Side-chain preferences of a minibinder against the antiterminator LoaP

A tyrosine on a strand of LoaP, an antiterminator from Eubacteriales, offers the binder an aromatic ring and a hydroxyl group. The site also takes in neighboring loops and a target helix that mixes charged and nonpolar side chains. The binder is an 82-residue helical miniprotein. All structures and binding effects described here are computed, and none is measured.

Target sequence: MWYVVQVRTGDELKIAERLQREVKTDDEEIFVPLYERRKCIRGENKKVTSTLFPGYIFFQTNDVEGMYRRLVKINAFTKILMTGDVYTPISSDEERFLRILMGDDFVVEQSVGVIEGDQVFVKYGPLCGLEGNIVKINRHKRIAIIRADFMGGSREIKVGLEIIDKKPAITEKQ

Starting binder: NEEELEEIKDEFAEHMIRQLSALRNQLDEKIEKLKKKGKDKEALEKFKDLKIFVDGVMLIFNKLYRKFFSKRIDKVLEEEEQ

In silico complex, binder last:
């Protein structure tokens, strides 16, 4: 019951806000998944958000054909990319995974972890127990790249992960 | 004391999330094997149903975990800045 439409990257929030006002019904949701991380701005660490899936707007509906007709009526100024099918369904499996990863506000909260030897251990946040999905970590940017299924394929997405400690492998300490 | 109780709650929540995630991963592997074989559609549907149940438990637990421990994340990160 989740579907996606593609827009120009960078226009997701603006277009989604307009669709929320003019297109959705009370039984529908229109949203843009975000992830949260800390960024140093003028010497202060502040929480910032970025799109989880750049170029995509999500909508939840039980009537995708009705939703599509309403999208077509306003497409001249929304600039939705109209190639082939306008909307792409998200599988129930993918939807459940994304619901586990995000909160009710559709934001993936920043996780906190440690590195021990070659392994990451997430202490707090949505990546806890998902270390096997982590492809790489950029400690400077406080970002983890994770592998997730999306629209029938495997995709790498960015989420917030702050490493607060780095330790050598513990097998030599025992 | 309150700090010791919070640490026990954190350790319990982490343990439970890890056990649920491990079970979810095992179910994913089993479902993929049954899909490749293509012979036992009844078993495939039973494991898919069990995965849906485990995902539901994970979702509820993650909502409670985030609500109870969100302040702990902020506190830990503030302490790292000092």
């Amino acid at each position: 019951m989740w579907y996606v439409v593609q827009v120009r990257t960078g226009d997701e929030l603006k277009i989604a806000e307009r669709l929320q006002r003019e297109v959705k019904t009370d039984d529908e949701e229109i949203f843009v998944p975000l992830y949260e991380r800390r960024k140093c701005i003028r010497g202060e660490n502040k929480k910032v958000t970025s799109t989880l899936f750049p170029g995509y707007i999500f909508f939840q509906t039980n009537d995708v054909e009705g939703m599509y007709r309403r999208l077509v009526k306003i497409n001249a100024f929304t600039k939705i990319l109209m190639t082939g099918d306008v909307y792409t369904p998200i599988s129930s499996d993918e939807e459940r995974f994304l619901r586990i990863l995000m909160g009710d506000d559709f934001v993936v909260e920043q996780s906190v972890g440690v590195i021990e030897g070659d392994q990451v251990f997430v202490k707090y946040g949505p990546l806890c127990g998902l270390e096997g999905n982590i492809v790489k970590i950029n400690r400077h940017k406080r970002i983890a790249i994770i592998r997730a299924d999306f629209m029938g394929g495997s995709r790498e997405i960015k989420v917030g992960l702050e490493i607060i400690d780095k330790k050598p492998a513990i097998t030599e300490k025992q | 004391n309150e700090e010791e109780l919070e640490e026990i709650k954190d350790e319990f929540a982490e343990h439970m999330i890890r056990q649920l995630s491990a079970l979810r991963n095992q179910l994913d592997e089993k479902i993929e094997k049954l899909k490749k074989k293509g012979k036992d559609k009844e078993a495939l549907e039973k494991f898919k149903d069990l995965k849906i149940f485990v995902d539901g438990v994970m979702l509820i637990f993650n909502k409670l975990y985030r609500k109870f421990f969100s302040k702990r994340i902020d506190k830990v990160l503030e302490e790292e800045e000092q």

In the starting model, binder helix 2 supplies most of the interface. It runs from target Arg96 and Ile100, past Glu109 and the tyrosine, Tyr124, to Arg38 and Ile164. Binder helix 1 lies against the target loop containing Cys128 and Gly129. Each mutant is made from, and compared with, the parent sequence, meaning the best design at that point.

1. Mutant R18H+L59I+E80Y is predicted to be affinity-enhancing. On binder helix 1, Arg18 forms a salt bridge with target Glu131 and contacts Phe121, Cys128 and the Val122 backbone. The shorter His18 hydrogen-bonds to Glu131 and rests against Cys128 and Gly129. On helix 2, Leu59 meets only target Arg99, whereas Ile59 also reaches Arg96 and Ile100. Binder Tyr80, like the glutamate it replaces, lies against target Ile164. The broader packing of Ile59 may help, but the edits are not separated here. All three are carried forward.

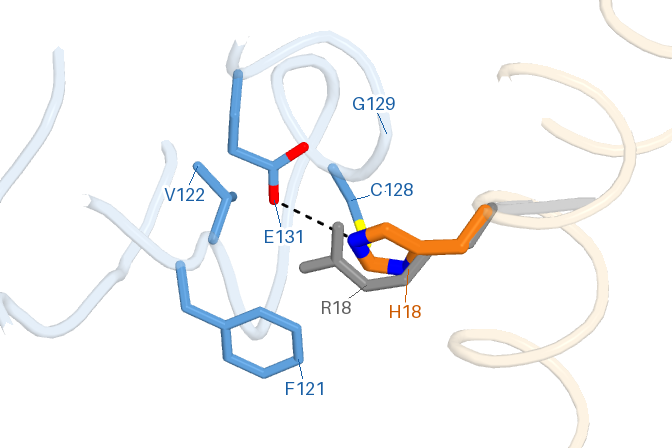
R18H is shown with target Phe121, Val122, Cys128, Gly129 and Glu131, with the old side chain gray, the new one orange and target residues blue. Here and below, any dashes link polar atoms that lie close in one sampled model; a bond that most other predictions lack is treated as absent in the text.

2. The takeaway for I59M+Y65L is that predicted binding deteriorates. On binder helix 2, Met59 retains target Arg99 and Ile100 but loses Arg96. Binder Tyr65 only grazes target Tyr124 and Gly125, and Leu65 finds no lasting partner. Flexible methionine may fit the target helix less snugly than isoleucine, although either edit could be responsible. Neither is kept.

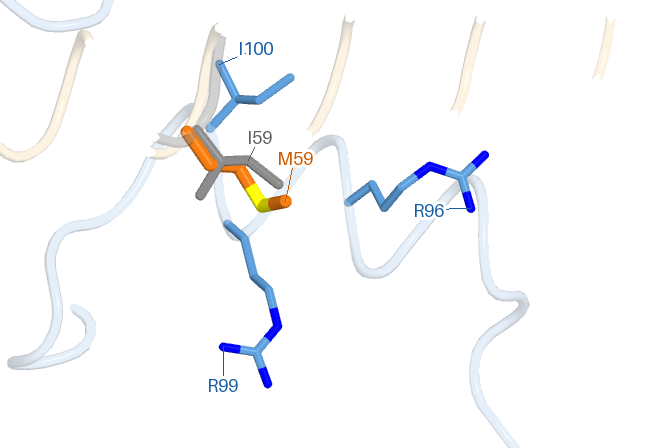
I59M is shown beside target Arg96, Arg99 and Ile100.

3. According to the calculations, I59V appears to compromise binding. Valine keeps the branched shape of binder Ile59 but is one carbon smaller. Like methionine, it touches target Arg99 and Ile100 and misses Arg96. This isolated edit suggests that both the shape and the reach of isoleucine are needed to span the patch. Ile59 stays.

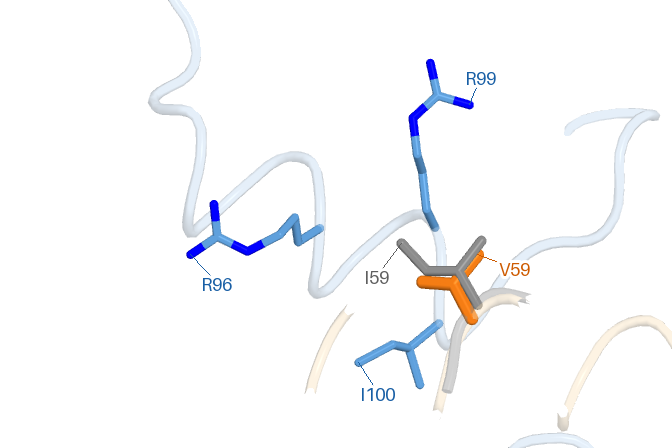
I59V is shown beside target Arg96, Arg99 and Ile100.

4. Taken on its own, D10E appears to be binding-neutral in the model. Asp10, on binder helix 1, leans against target Tyr124, while the longer Glu10 keeps the charge but makes no persistent contact. That contact therefore seems to contribute little, and the parent sequence is unchanged.

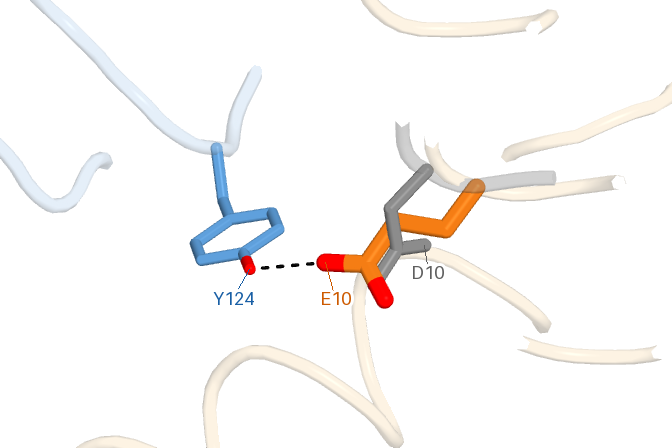
D10E is shown with target Tyr124.

5. If we introduce D55Y, we can expect much looser binding. Asp55, on binder helix 2, sits against target Arg96 and Ile100 and forms a salt bridge with the arginine. With Tyr55 the binder adopts a different pose, in which the tyrosine meets target Phe97, Ile100 and Leu130 and hydrogen-bonds to the Pro126 backbone. A bulky, neutral ring cannot replace the charge pair and probably does not fit the original arrangement. The edit is dropped.

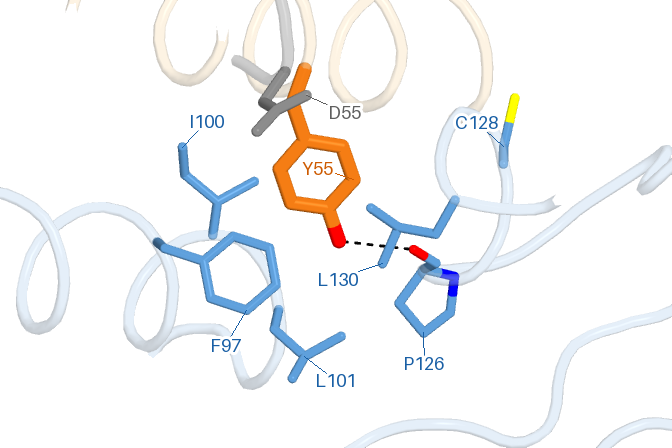
D55Y is shown with the old binder laid onto the new pose, among target Phe97, Ile100, Leu101, Pro126, Cys128 and Leu130.

6. Mutant I59D is predicted to be strongly affinity-lowering. Binder Ile59 covers target Arg96, Arg99 and Ile100, but the mutant cannot be placed reliably on the target, so its contacts are unknown. Although an acid might seem suited to the nearby arginines, this position probably needs nonpolar contact with their hydrocarbon stems and with Ile100. The parent sequence stands.

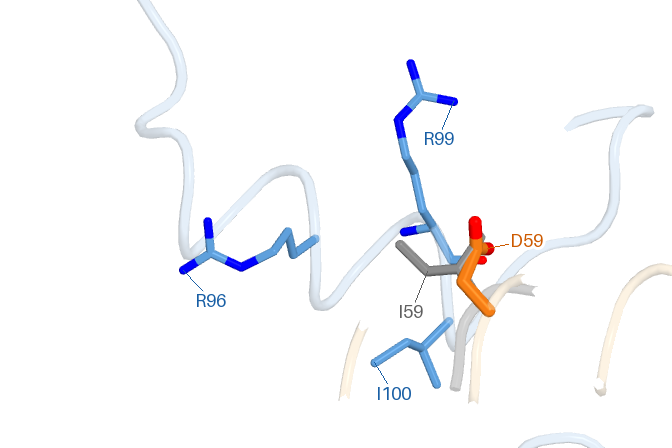
I59D is shown with target Arg96, Arg99 and Ile100.

7. According to the calculations, R72N appears to be neutral. Arg72, on binder helix 2, lies against target Tyr124, and the shorter Asn72 no longer holds that contact. As with binder Asp10, an individual contact with this tyrosine seems dispensable. The edit is not adopted.

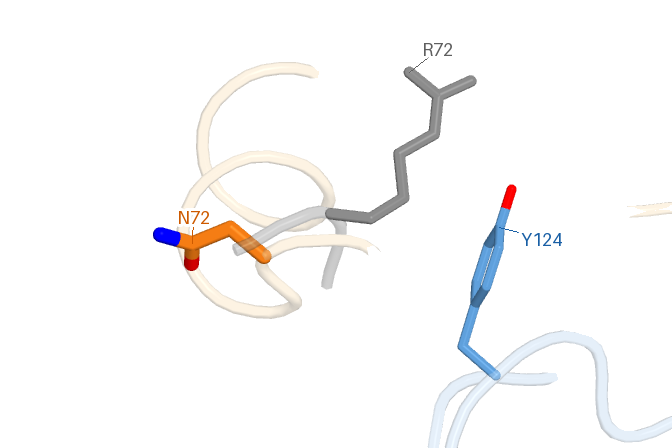
R72N is shown with target Tyr124.

8. Taken on its own, E14N appears to favor binding in the model. Glu14, on binder helix 1, merely brushes target Val122 and Lys123. Asn14 hydrogen-bonds to the backbone of both and rests against target Phe121. An amide can donate as well as accept hydrogen bonds, which plausibly suits exposed strand backbone better than a carboxylate does. E14N joins the parent sequence.

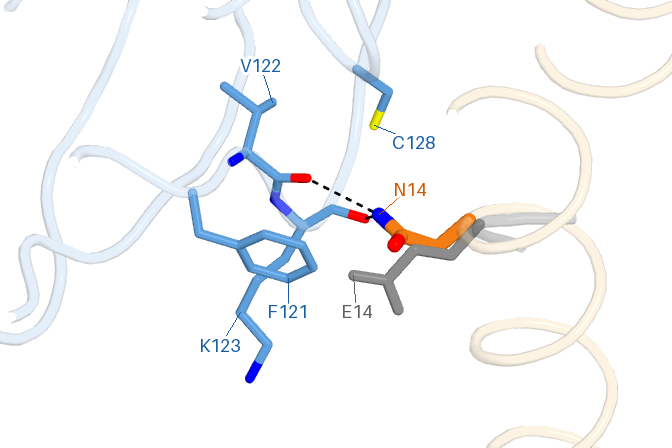
E14N is shown with target Phe121, Val122, Lys123 and Cys128.

9. Taken together, the edits K51E+K63H appear to disfavor modelled binding. On binder helix 2, Lys51 has only marginal contact with target Asp93, and Glu51 puts a like charge beside it. Binder His63 makes a hydrogen bond to target Asp104 where Lys63 makes a salt bridge. Elsewhere, binder Arg24 leaves target Ile100, and binder Arg66 loses its salt bridge to target Glu109 while settling against Met102. Poorer charge matching at either edited position could explain the result. Both lysines stay.

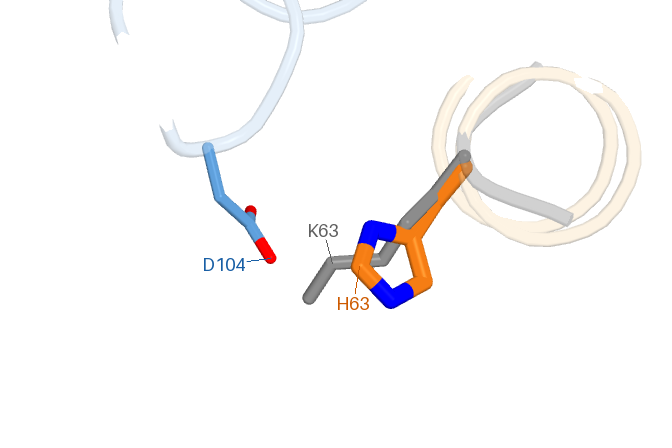
K63H is shown with target Asp104.

10. If we introduce F69L+I73R, we can expect tighter binding. On binder helix 2, Phe69 has no stable partner, whereas Leu69 lies against target Tyr124. Arg73 keeps the Tyr124 contact of Ile73 and adds packing against target Val112, a salt bridge to Glu109 and a hydrogen bond to the Gln110 backbone. Its long stem and charged tip seem well matched to this mixed surface. The pair gains even though Arg73 approaches the positive target Lys47 and binder Asn14 and His18 lose hydrogen bonds to the target backbone. Neither edit can be credited alone, and both are carried forward.

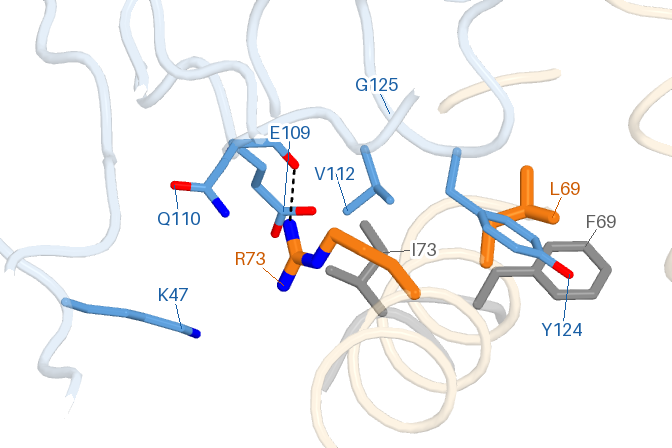
F69L+I73R is shown with target Lys47, Glu109, Gln110, Val112, Tyr124 and Gly125.

11. Mutant R24F+D55E is predicted to be strongly affinity-lowering. On binder helix 1, Phe24 gives up the contact that Arg24 makes with target Ile100. On helix 2, Glu55 preserves the salt bridge to target Arg96, but it also leaves Ile100 and nears the like-charged Asp93. Binder Asn62 loses its hydrogen bond to the Ile100 backbone, and binder Arg66 slips off target Gly103. Withdrawal from Ile100 is a likely cause, and the return of binder Asn14's hydrogen bonds does not offset the losses. Both edits are discarded.

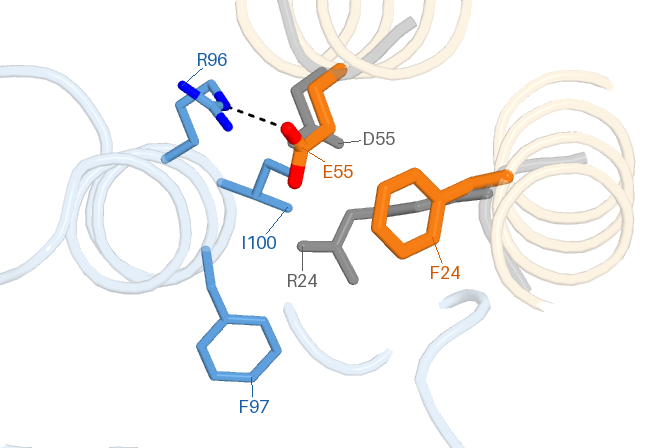
R24F+D55E is shown with target Arg96, Phe97 and Ile100.

12. The takeaway for I17M is that computed binding deteriorates. Both side chains touch target Cys128 from binder helix 1, so the direct contact does not explain the difference. Binder Asn14 and His18 regain hydrogen bonds to the target backbone, while binder Arg24 and Leu69 lose target Ile100 and Tyr124, respectively. Methionine may subtly alter how the helices sit. Ile17 is retained.

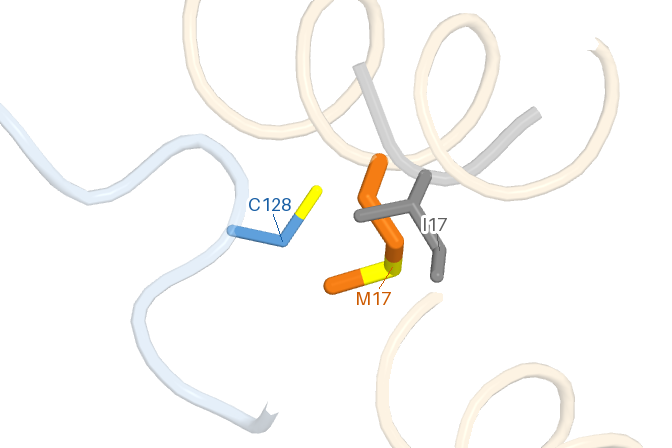
I17M is shown with target Cys128.

13. According to the calculations, N25F+V76K+Y80I appears to compromise binding severely. Binder position 25, on helix 1, remains at the fringe near target Gly129. On helix 2, Ile80 meets target Ile164 as Tyr80 does, but Lys76 trades the Tyr124 contact of Val76 for Ile164. Binder Leu69 also loses Tyr124. Reduced nonpolar cover on that ring may outweigh the contacts gained by binder Asn14 and His18, though no single edit can be blamed. None is kept.

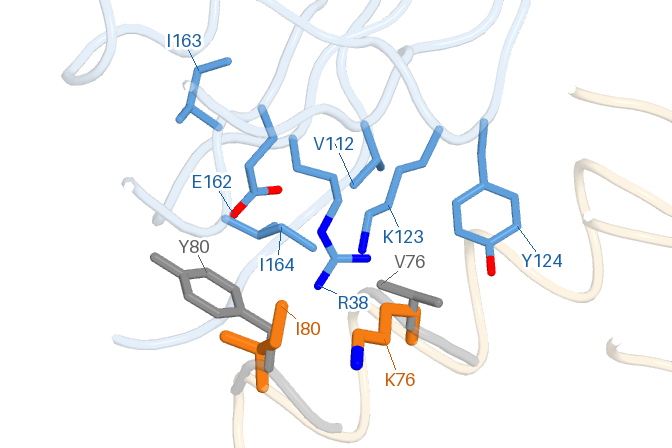
V76K+Y80I is shown with target residues including Arg38, Val112, Tyr124, Glu162 and Ile164.

14. Taken as a pair, N14S+R66K appears to disfavor binding in the model. On binder helix 1, Asn14 only skims the target in the current parent sequence, as does Ser14. On helix 2, Arg66 hydrogen-bonds to the target Met102 backbone, lies against Gly103 and pairs with Glu109. Lys66 keeps Glu109 and adds a salt bridge to target Asp105, but releases Met102 and Gly103. Arginine's hold on that loop may matter more than charge alone, although N14S could contribute. The parent sequence stands.

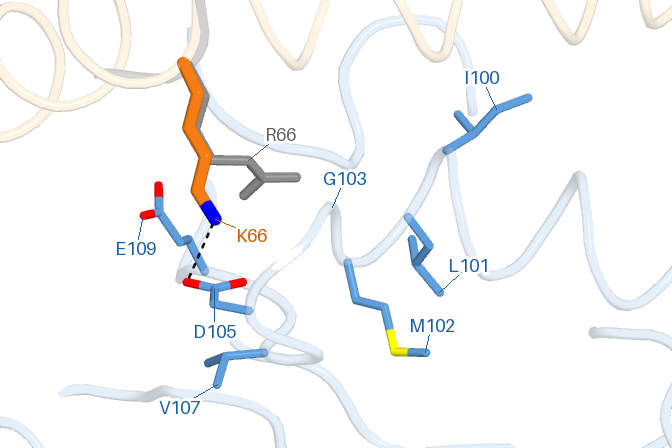
R66K is shown with target residues including Met102, Gly103, Asp105 and Glu109.

15. If we introduce I52E+S70N, we can expect looser binding. Both positions on binder helix 2 keep their partners: Glu52 lies against target Arg96, and Asn70 hydrogen-bonds to target Glu109. Glu52 gains no salt bridge, so it may sacrifice nonpolar surface for no return. Binder Asp55 also nears the acidic target Asp93, and binder Leu69 loses target Tyr124. The cause is unresolved, and neither edit is adopted.

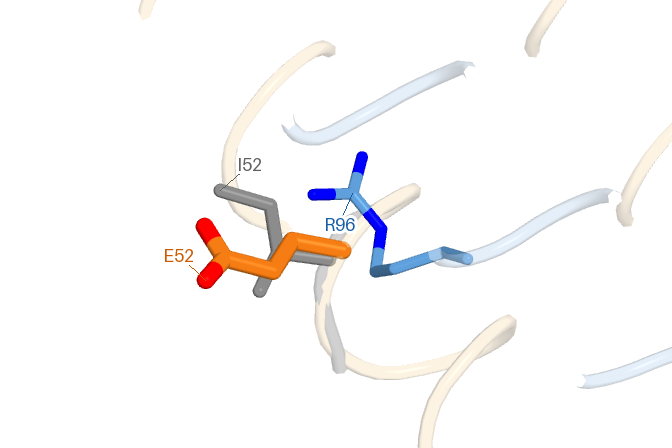
I52E is shown with target Arg96.

16. Mutant S70R is predicted to be affinity-lowering. Ser70, on binder helix 2, hydrogen-bonds to target Glu109, whereas Arg70 lies along that residue and forms a salt bridge. These contacts do not account for the decline. Binder Arg66 and Arg73 already pair with Glu109, so a larger side chain may crowd the site, which would also fit the asparagine mutant. Ser70 stays.

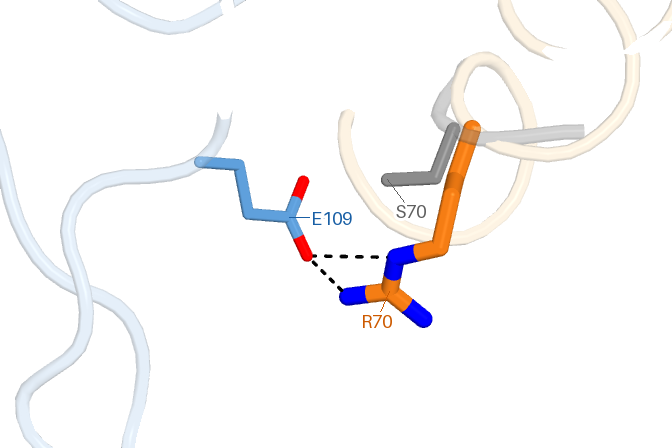
S70R is shown with target Glu109.

The best design overall is mutant 10, which carries E14N+R18H+L59I+F69L+I73R+E80Y. It is predicted to bind far better than the starting binder, and its interface is modelled with confidence.

Final binder: NEEELEEIKDEFANHMIHQLSALRNQLDEKIEKLKKKGKDKEALEKFKDLKIFVDGVMIIFNKLYRKFLSKRRDKVLEEYEQ

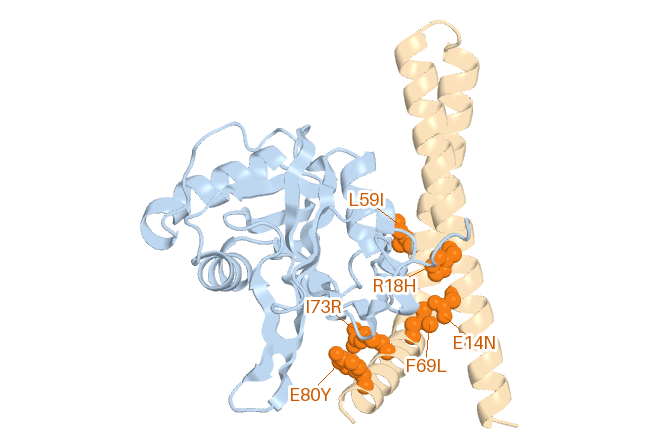
The final complex is shown with the target pale blue, the binder pale orange and the side chains that differ from the start as orange spheres.

The predictions favor a close fit against the target helix bearing Arg96, Arg99 and Ile100. Binder position 59 does best with isoleucine, and position 55 with aspartate, a short acid that pairs with Arg96 while staying against Ile100. Along the following target segment, from Met102 to Glu109, the favored binder offers Lys63, Arg66 and a small Ser70. Around target Tyr124, it combines nonpolar Leu69 and Val76 with Arg73, which also reaches target Glu109. On binder helix 1, the predictions prefer Ile17 against target Cys128 and asparagine over glutamate at position 14, although the asparagine's hydrogen bonds do not persist in the final model. Binder positions 10 and 72 tolerate the replacements tried.

Single edits argue against tyrosine at binder position 55, valine or aspartate at 59, methionine at 17 and arginine at 70. Combined edits, with less certainty, argue against placing acids near target Asp93 and against uncovering Ile100 or stripping the nonpolar contacts from Tyr124. An added salt bridge or hydrogen bond does not by itself improve predicted binding, so the predictions favor polar contacts that leave this packing intact.